# Nanobody variants against DivK

The target is DivK, a bacterial response regulator involved in polar differentiation. The site spans a helical surface and its adjoining loops.

Target sequence: MSKTRVLIVEDEPNIVESLSFILQRADFDIDTALDGAEALWRLHRQSYSALILDLMLPGISGFDVLRSIRSDKVLENLPVIVLTAKGQAADRKAAEATGATAFVTKPFSNEDVVERVRKLTGG

Starting nanobody: EVQLVESGGGLVQPGGSLTLSCAASGFTIGDYVAAWYRQAPGKKRELVAYISGDGNTLYMKSVKGRFTISRDNAKNSVYLQMNSLRAEDTAVYYCAFVNSETRAEYWGQGTLVTVSS

Predicted starting complex, target first:
């Protein structure tokens, strides 16, 4: 069986490195994108089982990425885990309304991230 | 058989305008997403503008309000209207297409845009 592939969309290198390390140890294949435009292009180029998305991206807003995913017939059911900052209840509600599947609050527990990815990918 | 013919690049003064065109043959663009990328000397290639098959557009922040991506499925072409050009827009510009269902992907060879007085 091939490993489940997850795309991480995050511009902070320390977060990307940490998430990649932990999810790879949990037997996931990981690709990364530093901005929303690269993320959308990658999502159209190959299949992913889940997306981890930081809404606070340079260039193209993470909300715009999420909205684009949910309006695309090929991508509309992709599980999306949104990384949110503590105390951002309005952003969380907006992301839910736009179609986010799950949330992880920054700073995050590595175990919480792995558990959520496993639940959404069946692994 | 698959060909992407990019045109419209050239030398232009700051504040000027150019229209880039990308005409496709050998496939029909209707179900493809399309994008314009650019690469300046010594820099990483970066996405400039994106357009879905349904016509939804996204732009990088530095070009929003100045550039407009469009598609004409009847002419099998994608365009980038570039207004208020700046020196930092100097780059080789590439069109690209991908079909999300089949994963077919095509890239142009690039057209040079130089913004200089």
């Amino acid at each position: 069986m091939s490993k489940t592939r997850v795309l991480i969309v995050e511009d902070e290198p320390n977060i990307v490195e940490s998430l990649s390390f932990i999810l790879q140890r949990a037997d996931f294949d990981i690709d990364t994108a530093l901005d929303g435009a690269e993320a959308l292009w990658r999502l159209h180029r190959q299949s992913y089982s889940a997306l981890i998305l930081d809404l606070m991206l340079p260039g193209i807003s993470g909300f715009d990425v999420l909205r684009s995913i949910r309006s695309d017939k090929v991508l509309e059911n992709l599980p999306v885990i949104v990384l949110t900052a503590k105390g951002q209840a309005a952003d969380r509600k907006a992301a839910e309304a736009t179609g986010a599947t799950a949330f992880v609050t920054k700073p995050f527990s590595n175990e919480d991230v792995v558990e959520r990815v496993r639940k959404l990918t069946g692994g | 058989e698959v060909q992407l013919v990019e045109s419209g690049g050239g030398l232009v003064q700051p504040g000027g305008s150019l229209t880039l065109s990308c005409a496709a043959s050998g496939f029909t663009i209707g179900d493809y997403v399309a994008a314009w990328y650019r690469q300046a000397p010594g820099k990483k290639r970066e996405l400039v503008a994106y357009i879905s098959g349904d016509g939804n557009t996204l732009y990088m922040k530095s070009v929003k309000g100045r550039f407009t991506i469009s598609r004409d499925n009847a002419k099998n072409s994608v365009y980038l209207q570039m207004n208020s050009l700046r020196a930092e827009d100097t780059a080789v510009y590439y069109c690209a297409f991908v079909n999300s269902e089949t994963r077919a992907e095509y890239w142009g060879q690039g057209t040079l845009v130089t913004v200089s007085s």

All structures and outcomes here are computed predictions, untested by experiment. Numbering is sequential along each chain and follows no antibody scheme.

In the starting design, the first incumbent, binder Val33, Ala35, Tyr37, Ala96, Val98 and Trp107 surround target Trp41. Binder Tyr50 and Ser100 hydrogen-bond to target His44, while Arg103 and Glu105 in the binder's CDR3 meet target Arg45. All mutations are in the binder.

## Round 1: Tyr50His/Ala96Leu/Glu105Ala

Tyr50His/Ala96Leu/Glu105Ala underperforms the incumbent in silico. It shortens a hydrogen-bonding partner of target His44, adds bulk against Trp41 and removes the charge paired with Arg45. Any of these could hurt, but the variant cannot be placed reliably, so its contacts are unknown.

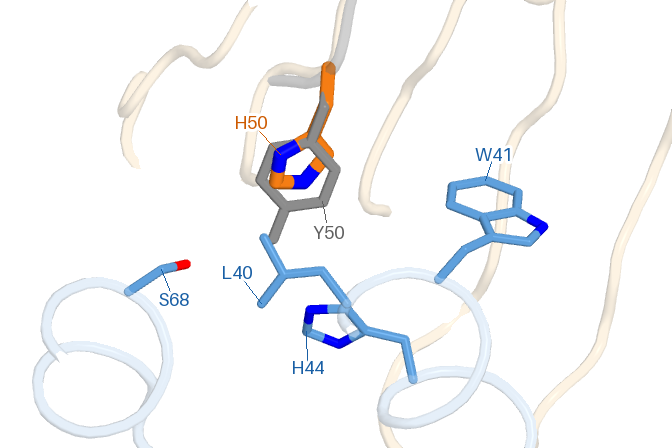
Tyr50His overlaid on the incumbent's pose, with the old side chain gray, the new one orange and target Leu40, Trp41, His44 and Ser68 blue. Only one of the repeated predictions is pictured each time, with dashes for its possible hydrogen bonds; the discussion ignores those that don't recur across predictions.

## Round 2: Ser100Asn/Glu105Lys

Ser100Asn/Glu105Lys is predicted to be deleterious. No dependable complex emerges. Lysine plausibly turns the salt bridge with target Arg45 into repulsion, and asparagine may fit less well than serine between target His44 and Val74.

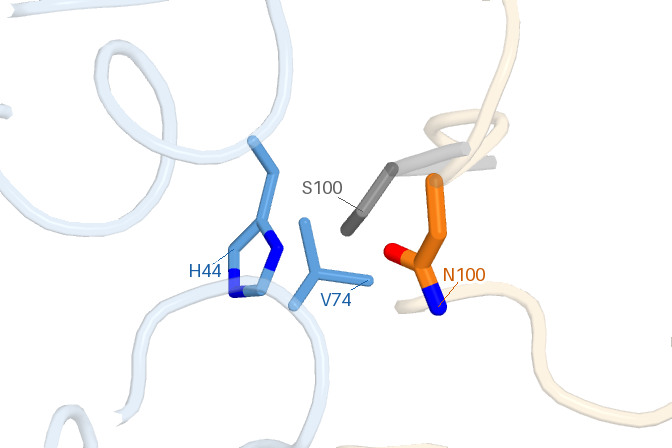
Ser100Asn overlaid on the incumbent's pose, beside target His44 and Val74.

## Round 3: Gly53Thr/Phe97Ala/Arg103Gly

Gly53Thr/Phe97Ala/Arg103Gly underperforms in silico, and its placement is uncertain. Of the replaced residues, only Arg103 engages the target substantially, lying along Arg45 and Gln46 and hydrogen-bonding to Ser47 and the His44 backbone. Its loss is a likely cost, though the other mutations could alter loop shape.

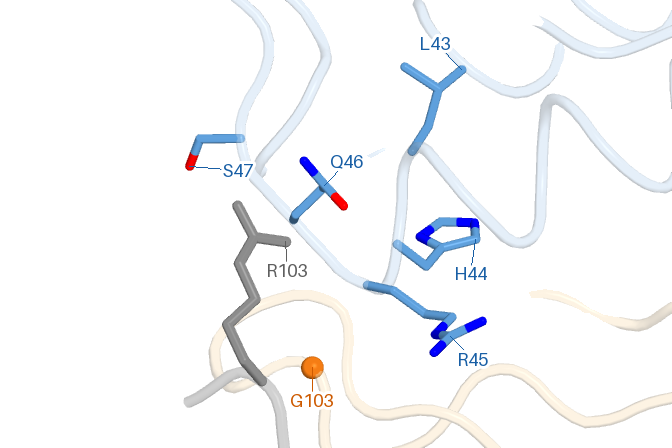
Arg103Gly beside target Leu43 through Ser47.

## Round 4: Ser52Asn/Asn56Phe

Ser52Asn/Asn56Phe outperforms the incumbent by a wide margin in silico and is carried forward. Previously, these CDR2 positions hardly reach the target. Now Asn52 hydrogen-bonds to the backbone of target Ser71, and Phe56 rests against target Arg67, Ser68 and Ser71. An aromatic ring can cover a helix surface even where the residues are polar, which may explain part of the gain. Elsewhere, target Trp41 loses binder Val33 but gains a hydrogen bond with binder Glu105.

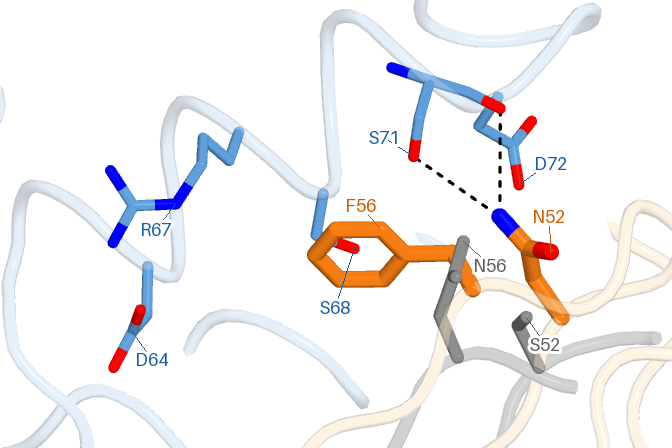
Ser52Asn/Asn56Phe beside target Asp64, Arg67, Ser68, Ser71 and Asp72.

## Round 5: Phe56Ser/Arg103Gly

Phe56Ser/Arg103Gly is predicted to be strongly deleterious. It strips away both the ring covering target Arg67, Ser68 and Ser71 and the long side chain beside Arg45 and Gln46. Losing packing in separate patches may be why no convincing arrangement is found.

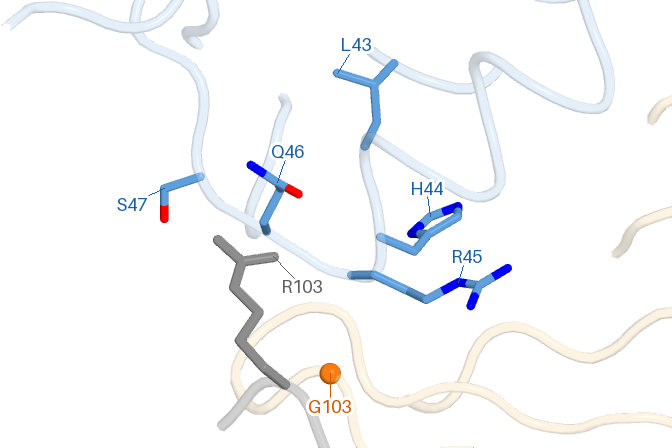
Arg103Gly near target His44, Arg45, Gln46 and Ser47.

## Round 6: Leu58Thr/Ser100Gln

In silico, Leu58Thr/Ser100Gln falls far short of the incumbent. Thr58 keeps leucine's contact with target Asp64 and adds Ile60, while Gln100 abandons target His44 and Val74 for a hydrogen bond to Asp72. The cost may lie in the lost His44 bond or in placing a hydroxyl near nonpolar Ile60.

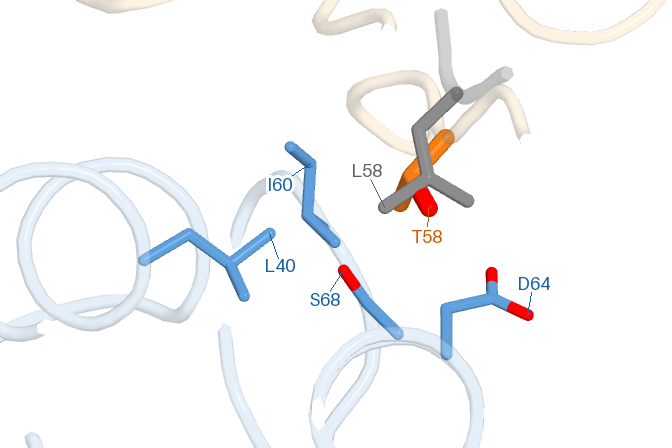
Leu58Thr among target Leu40, Ile60, Asp64 and Ser68.

## Round 7: Leu58Ile/Val98Leu

Leu58Ile/Val98Leu underperforms badly in silico. Ile58 adds contacts with target Leu40 and Ile60, and Leu98 meets target Trp41, His44 and Arg45 as valine does. However, binder Arg103 shifts its hydrogen bond from the backbone of target His44 to that of Arg45, suggesting that the longer leucine displaces CDR3.

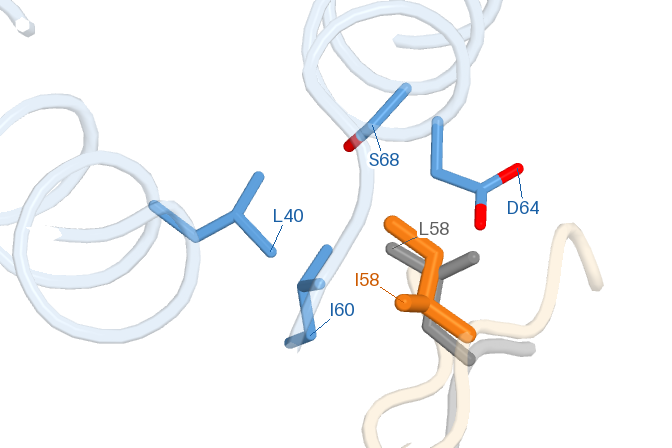
Leu58Ile among target Leu40, Ile60, Asp64 and Ser68.

## Round 8: Phe97Ala/Val98Leu

The prediction for Phe97Ala/Val98Leu is strongly deleterious. Leu98 keeps valine's partners, but the same Arg103 shift appears, and binder Tyr37 leaves target Trp41. This fits crowding at position 98, although Phe97, which only grazes Trp41, may matter as support for the loop.

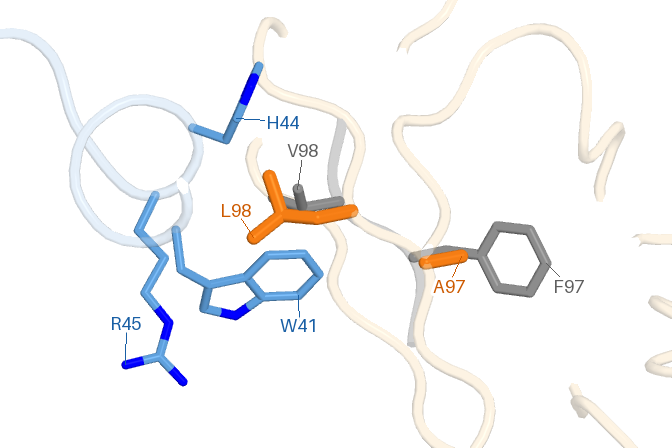
Phe97Ala/Val98Leu beside target Trp41, His44 and Arg45.

## Round 9: Tyr50Ala/Asn99Val

Tyr50Ala/Asn99Val greatly underperforms in silico, leaving no trustworthy pose. In the incumbent, Tyr50 lies against target Leu40 and His44 and hydrogen-bonds to His44 and Ser68, whereas Asn99 is peripheral. Removing the tyrosine's ring and hydroxyl is therefore the likelier cause.

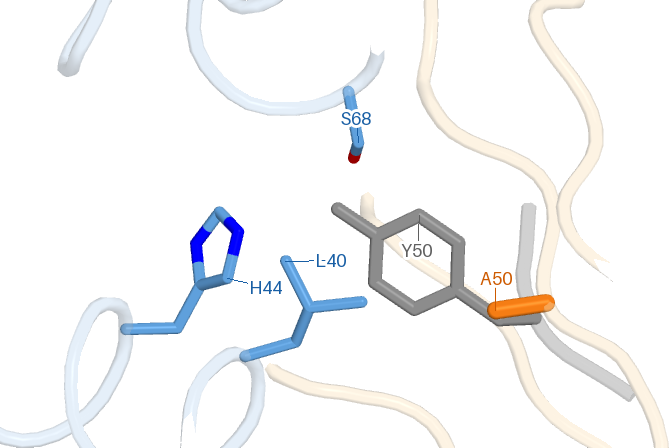
Tyr50Ala beside target Leu40, His44 and Ser68.

## Round 10: Phe56Lys/Arg103His

Phe56Lys/Arg103His is predicted to be highly deleterious. His103 retains arginine's target partners, but Lys56 only brushes target Ser71, and binder Asn52 loses its hydrogen bond there. This points toward position 56, where a flexible cation probably substitutes poorly for a ring beside positively charged target Arg67.

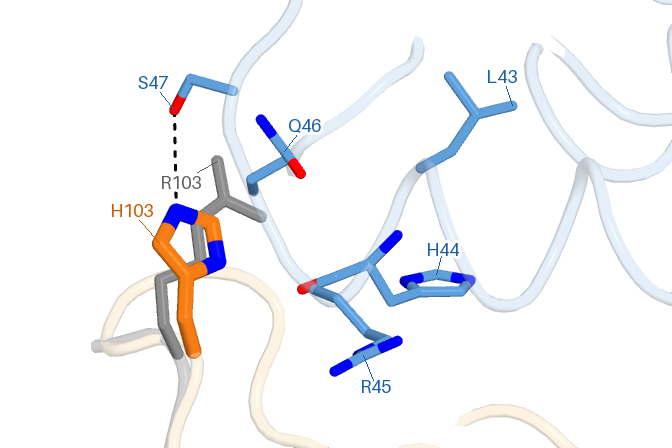
Arg103His beside target Leu43 through Ser47.

## Round 11: Phe56Asn/Phe97Ala/Val98Leu

Phe56Asn/Phe97Ala/Val98Leu trails the incumbent by a large margin in silico. Its geometry is too uncertain to interpret. It repeats the unfavorable pair from round 8 and also removes the ring covering target Arg67, Ser68 and Ser71, so both regions may contribute.

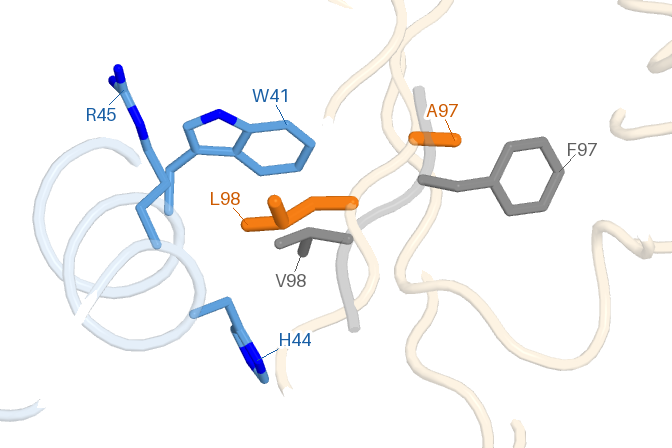
Phe97Ala/Val98Leu near target Trp41, His44 and Arg45.

## Round 12: Asp54Gln/Arg103Lys

Asp54Gln/Arg103Lys is predicted to be beneficial and becomes the incumbent. Where Asp54 scarcely reaches target Lys73, Gln54 lies against it and hydrogen-bonds to its backbone. Lys103 stays beside target Arg45 and Gln46 but gives up His44 and Ser47. Glutamine's longer reach plausibly outweighs these losses and that of binder Asn52's bond to the target backbone, though neither mutation is tested alone.

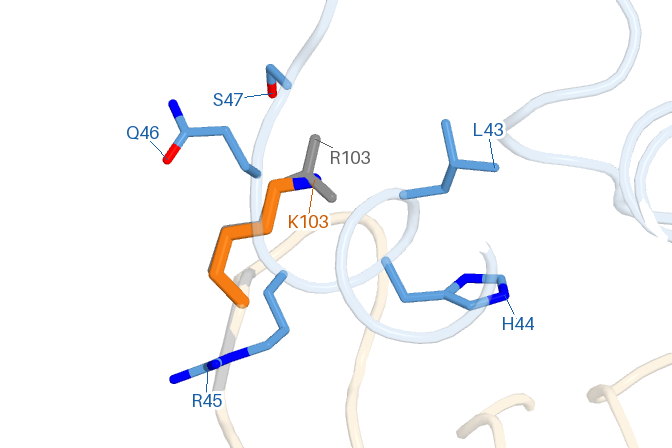
Arg103Lys beside target Leu43 through Ser47.

## Round 13: Ser100Gln/Glu105Trp

Ser100Gln/Glu105Trp is predicted to be neutral, so the incumbent stays. Trp105 spreads over target Trp41, His44 and Arg45 and bonds to the His44 backbone, sacrificing glutamate's salt bridge. Gln100 again trades target His44 for Asp72, and binder Ala35 and Tyr37 lose touch with Trp41. Gains and losses appear to cancel.

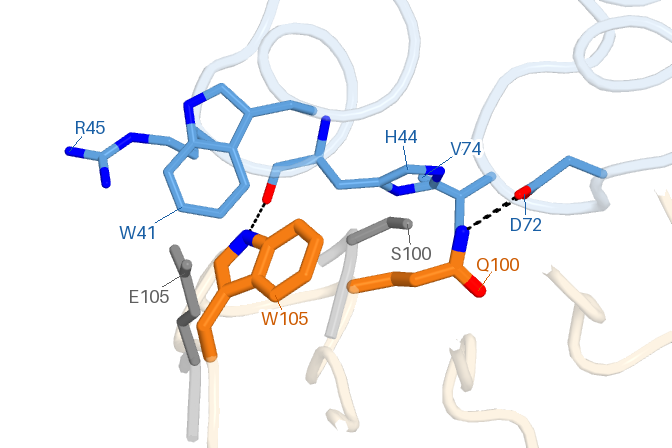
Ser100Gln/Glu105Trp with target Trp41, His44, Arg45, Asp72 and Val74.

## Round 14: Tyr50Arg/Ser100Gln

Tyr50Arg/Ser100Gln underperforms severely in silico, with no credible docked structure. Both replaced residues hydrogen-bond to target His44. Since Gln100 also occurs in a neutral variant, suspicion falls on Arg50, which puts a charge where a ring meets target Leu40.

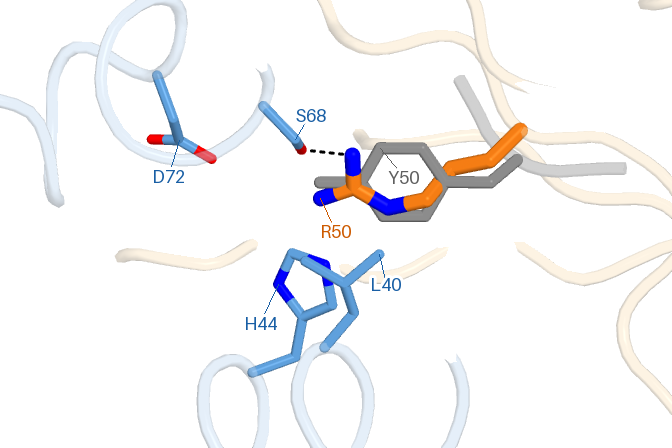
Tyr50Arg beside target Leu40, His44, Ser68 and Asp72.

## Round 15: Ala35Phe/Leu58Val/Glu105Leu

Ala35Phe/Leu58Val/Glu105Leu outperforms the incumbent in silico and replaces it. Phe35 in CDR1 reaches target Leu40 as well as Trp41, and Val58 adds target Ile60 to Leu40 and Asp64. Leu105 sits against target Trp41 and Arg45 without glutamate's hydrogen bond or salt bridge. Better filling of this hydrophobic patch is a reasonable explanation, but the credit belongs to the set.

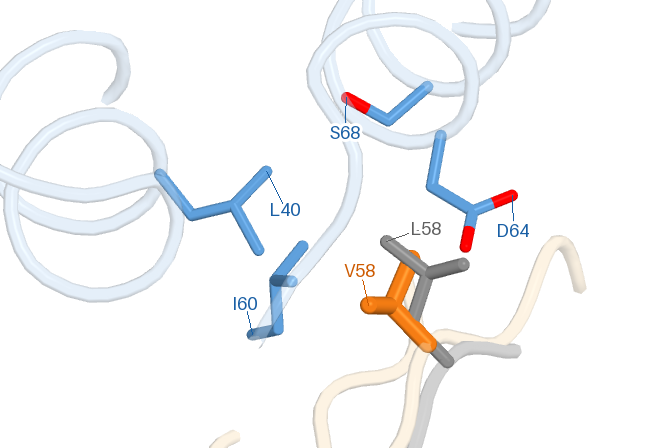
Leu58Val among target Leu40, Ile60, Asp64 and Ser68.

## Round 16: Phe35Ala/Val98Leu

Phe35Ala/Val98Leu is predicted to be deleterious. Ala35 loses the ring's contacts with target Leu40 and Trp41, while Leu98 finds no partners beyond valine's. A gap at position 35 may contribute, though Leu98 also features in earlier losing variants.

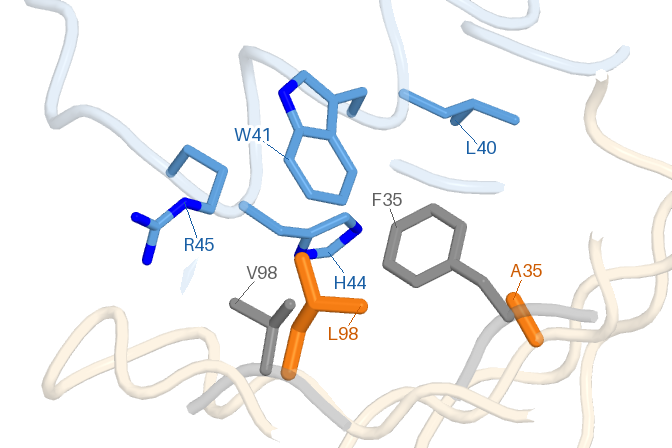
Phe35Ala/Val98Leu beside target Leu40, Trp41, His44 and Arg45.

## Round 17: Glu101Leu/Leu105Glu

Glu101Leu/Leu105Glu roughly matches the incumbent in silico and is not kept. Position 101 touches target Val74 with either side chain, and Glu105 restores the salt bridge to target Arg45 while retaining leucine's contacts. Unless the mutations offset each other, that bridge offers little advantage over nonpolar packing.

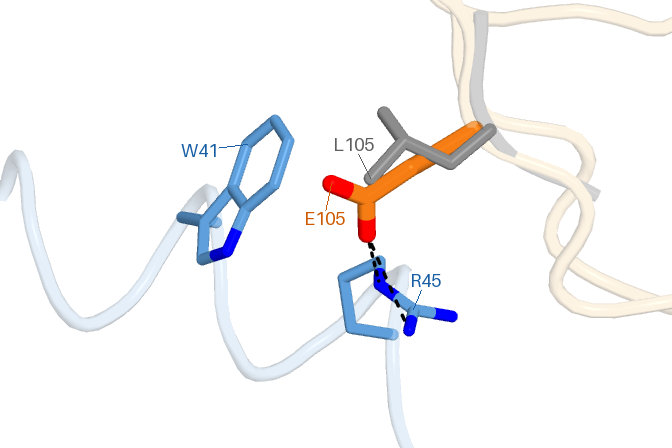
Leu105Glu beside target Trp41 and Arg45.

## Ala35Phe/Ser52Asn/Asp54Gln/Asn56Phe/Leu58Val/Arg103Lys/Glu105Leu

The best design overall combines rounds 4, 12 and 15. It far outperforms the start in silico, and its interface is modelled with confidence.

Final sequence: EVQLVESGGGLVQPGGSLTLSCAASGFTIGDYVAFWYRQAPGKKRELVAYINGQGFTVYMKSVKGRFTISRDNAKNSVYLQMNSLRAEDTAVYYCAFVNSETKALYWGQGTLVTVSS

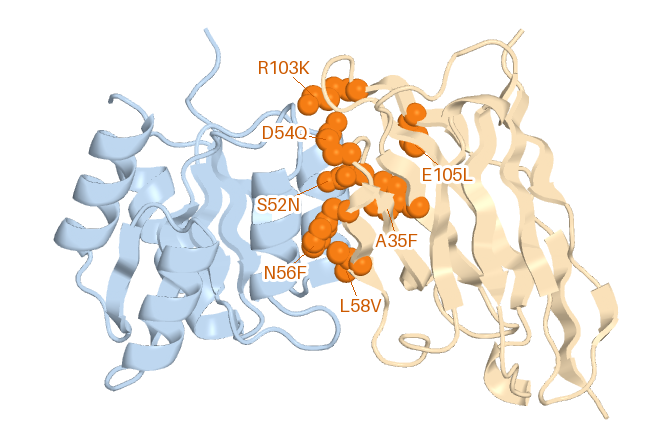
The whole final complex, with the target pale blue, the binder pale orange and side chains that differ from the start as orange spheres.

## What DivK wants from a binder

The predictions favor a hydrophobic enclosure for target Trp41, built from binder Phe35, Tyr37, Val98 and Trp107, alongside hydrogen bonds to target His44 from binder Tyr50 and Ser100. In CDR2, they favor an aromatic ring at 56 against the target helix, a compact nonpolar residue at 58, and amides at 52 and 54 that reach target Ser71 and Lys73.

In CDR3, binder position 103 suits a long side chain, lysine or arginine, running beside target Arg45 and Gln46. Position 105 appears more permissive, with leucine, glutamate and tryptophan all present in competitive designs.

Because the mutations come in groups, these preferences are inferences. The predictions disfavor variants that replace Tyr50, put small polar or positively charged residues at 56, reduce 103 to glycine, or remove Phe97 despite its slight contact. Every variant with leucine at 98 also underperforms, a reminder that touching the same target residues does not guarantee an equally good fit.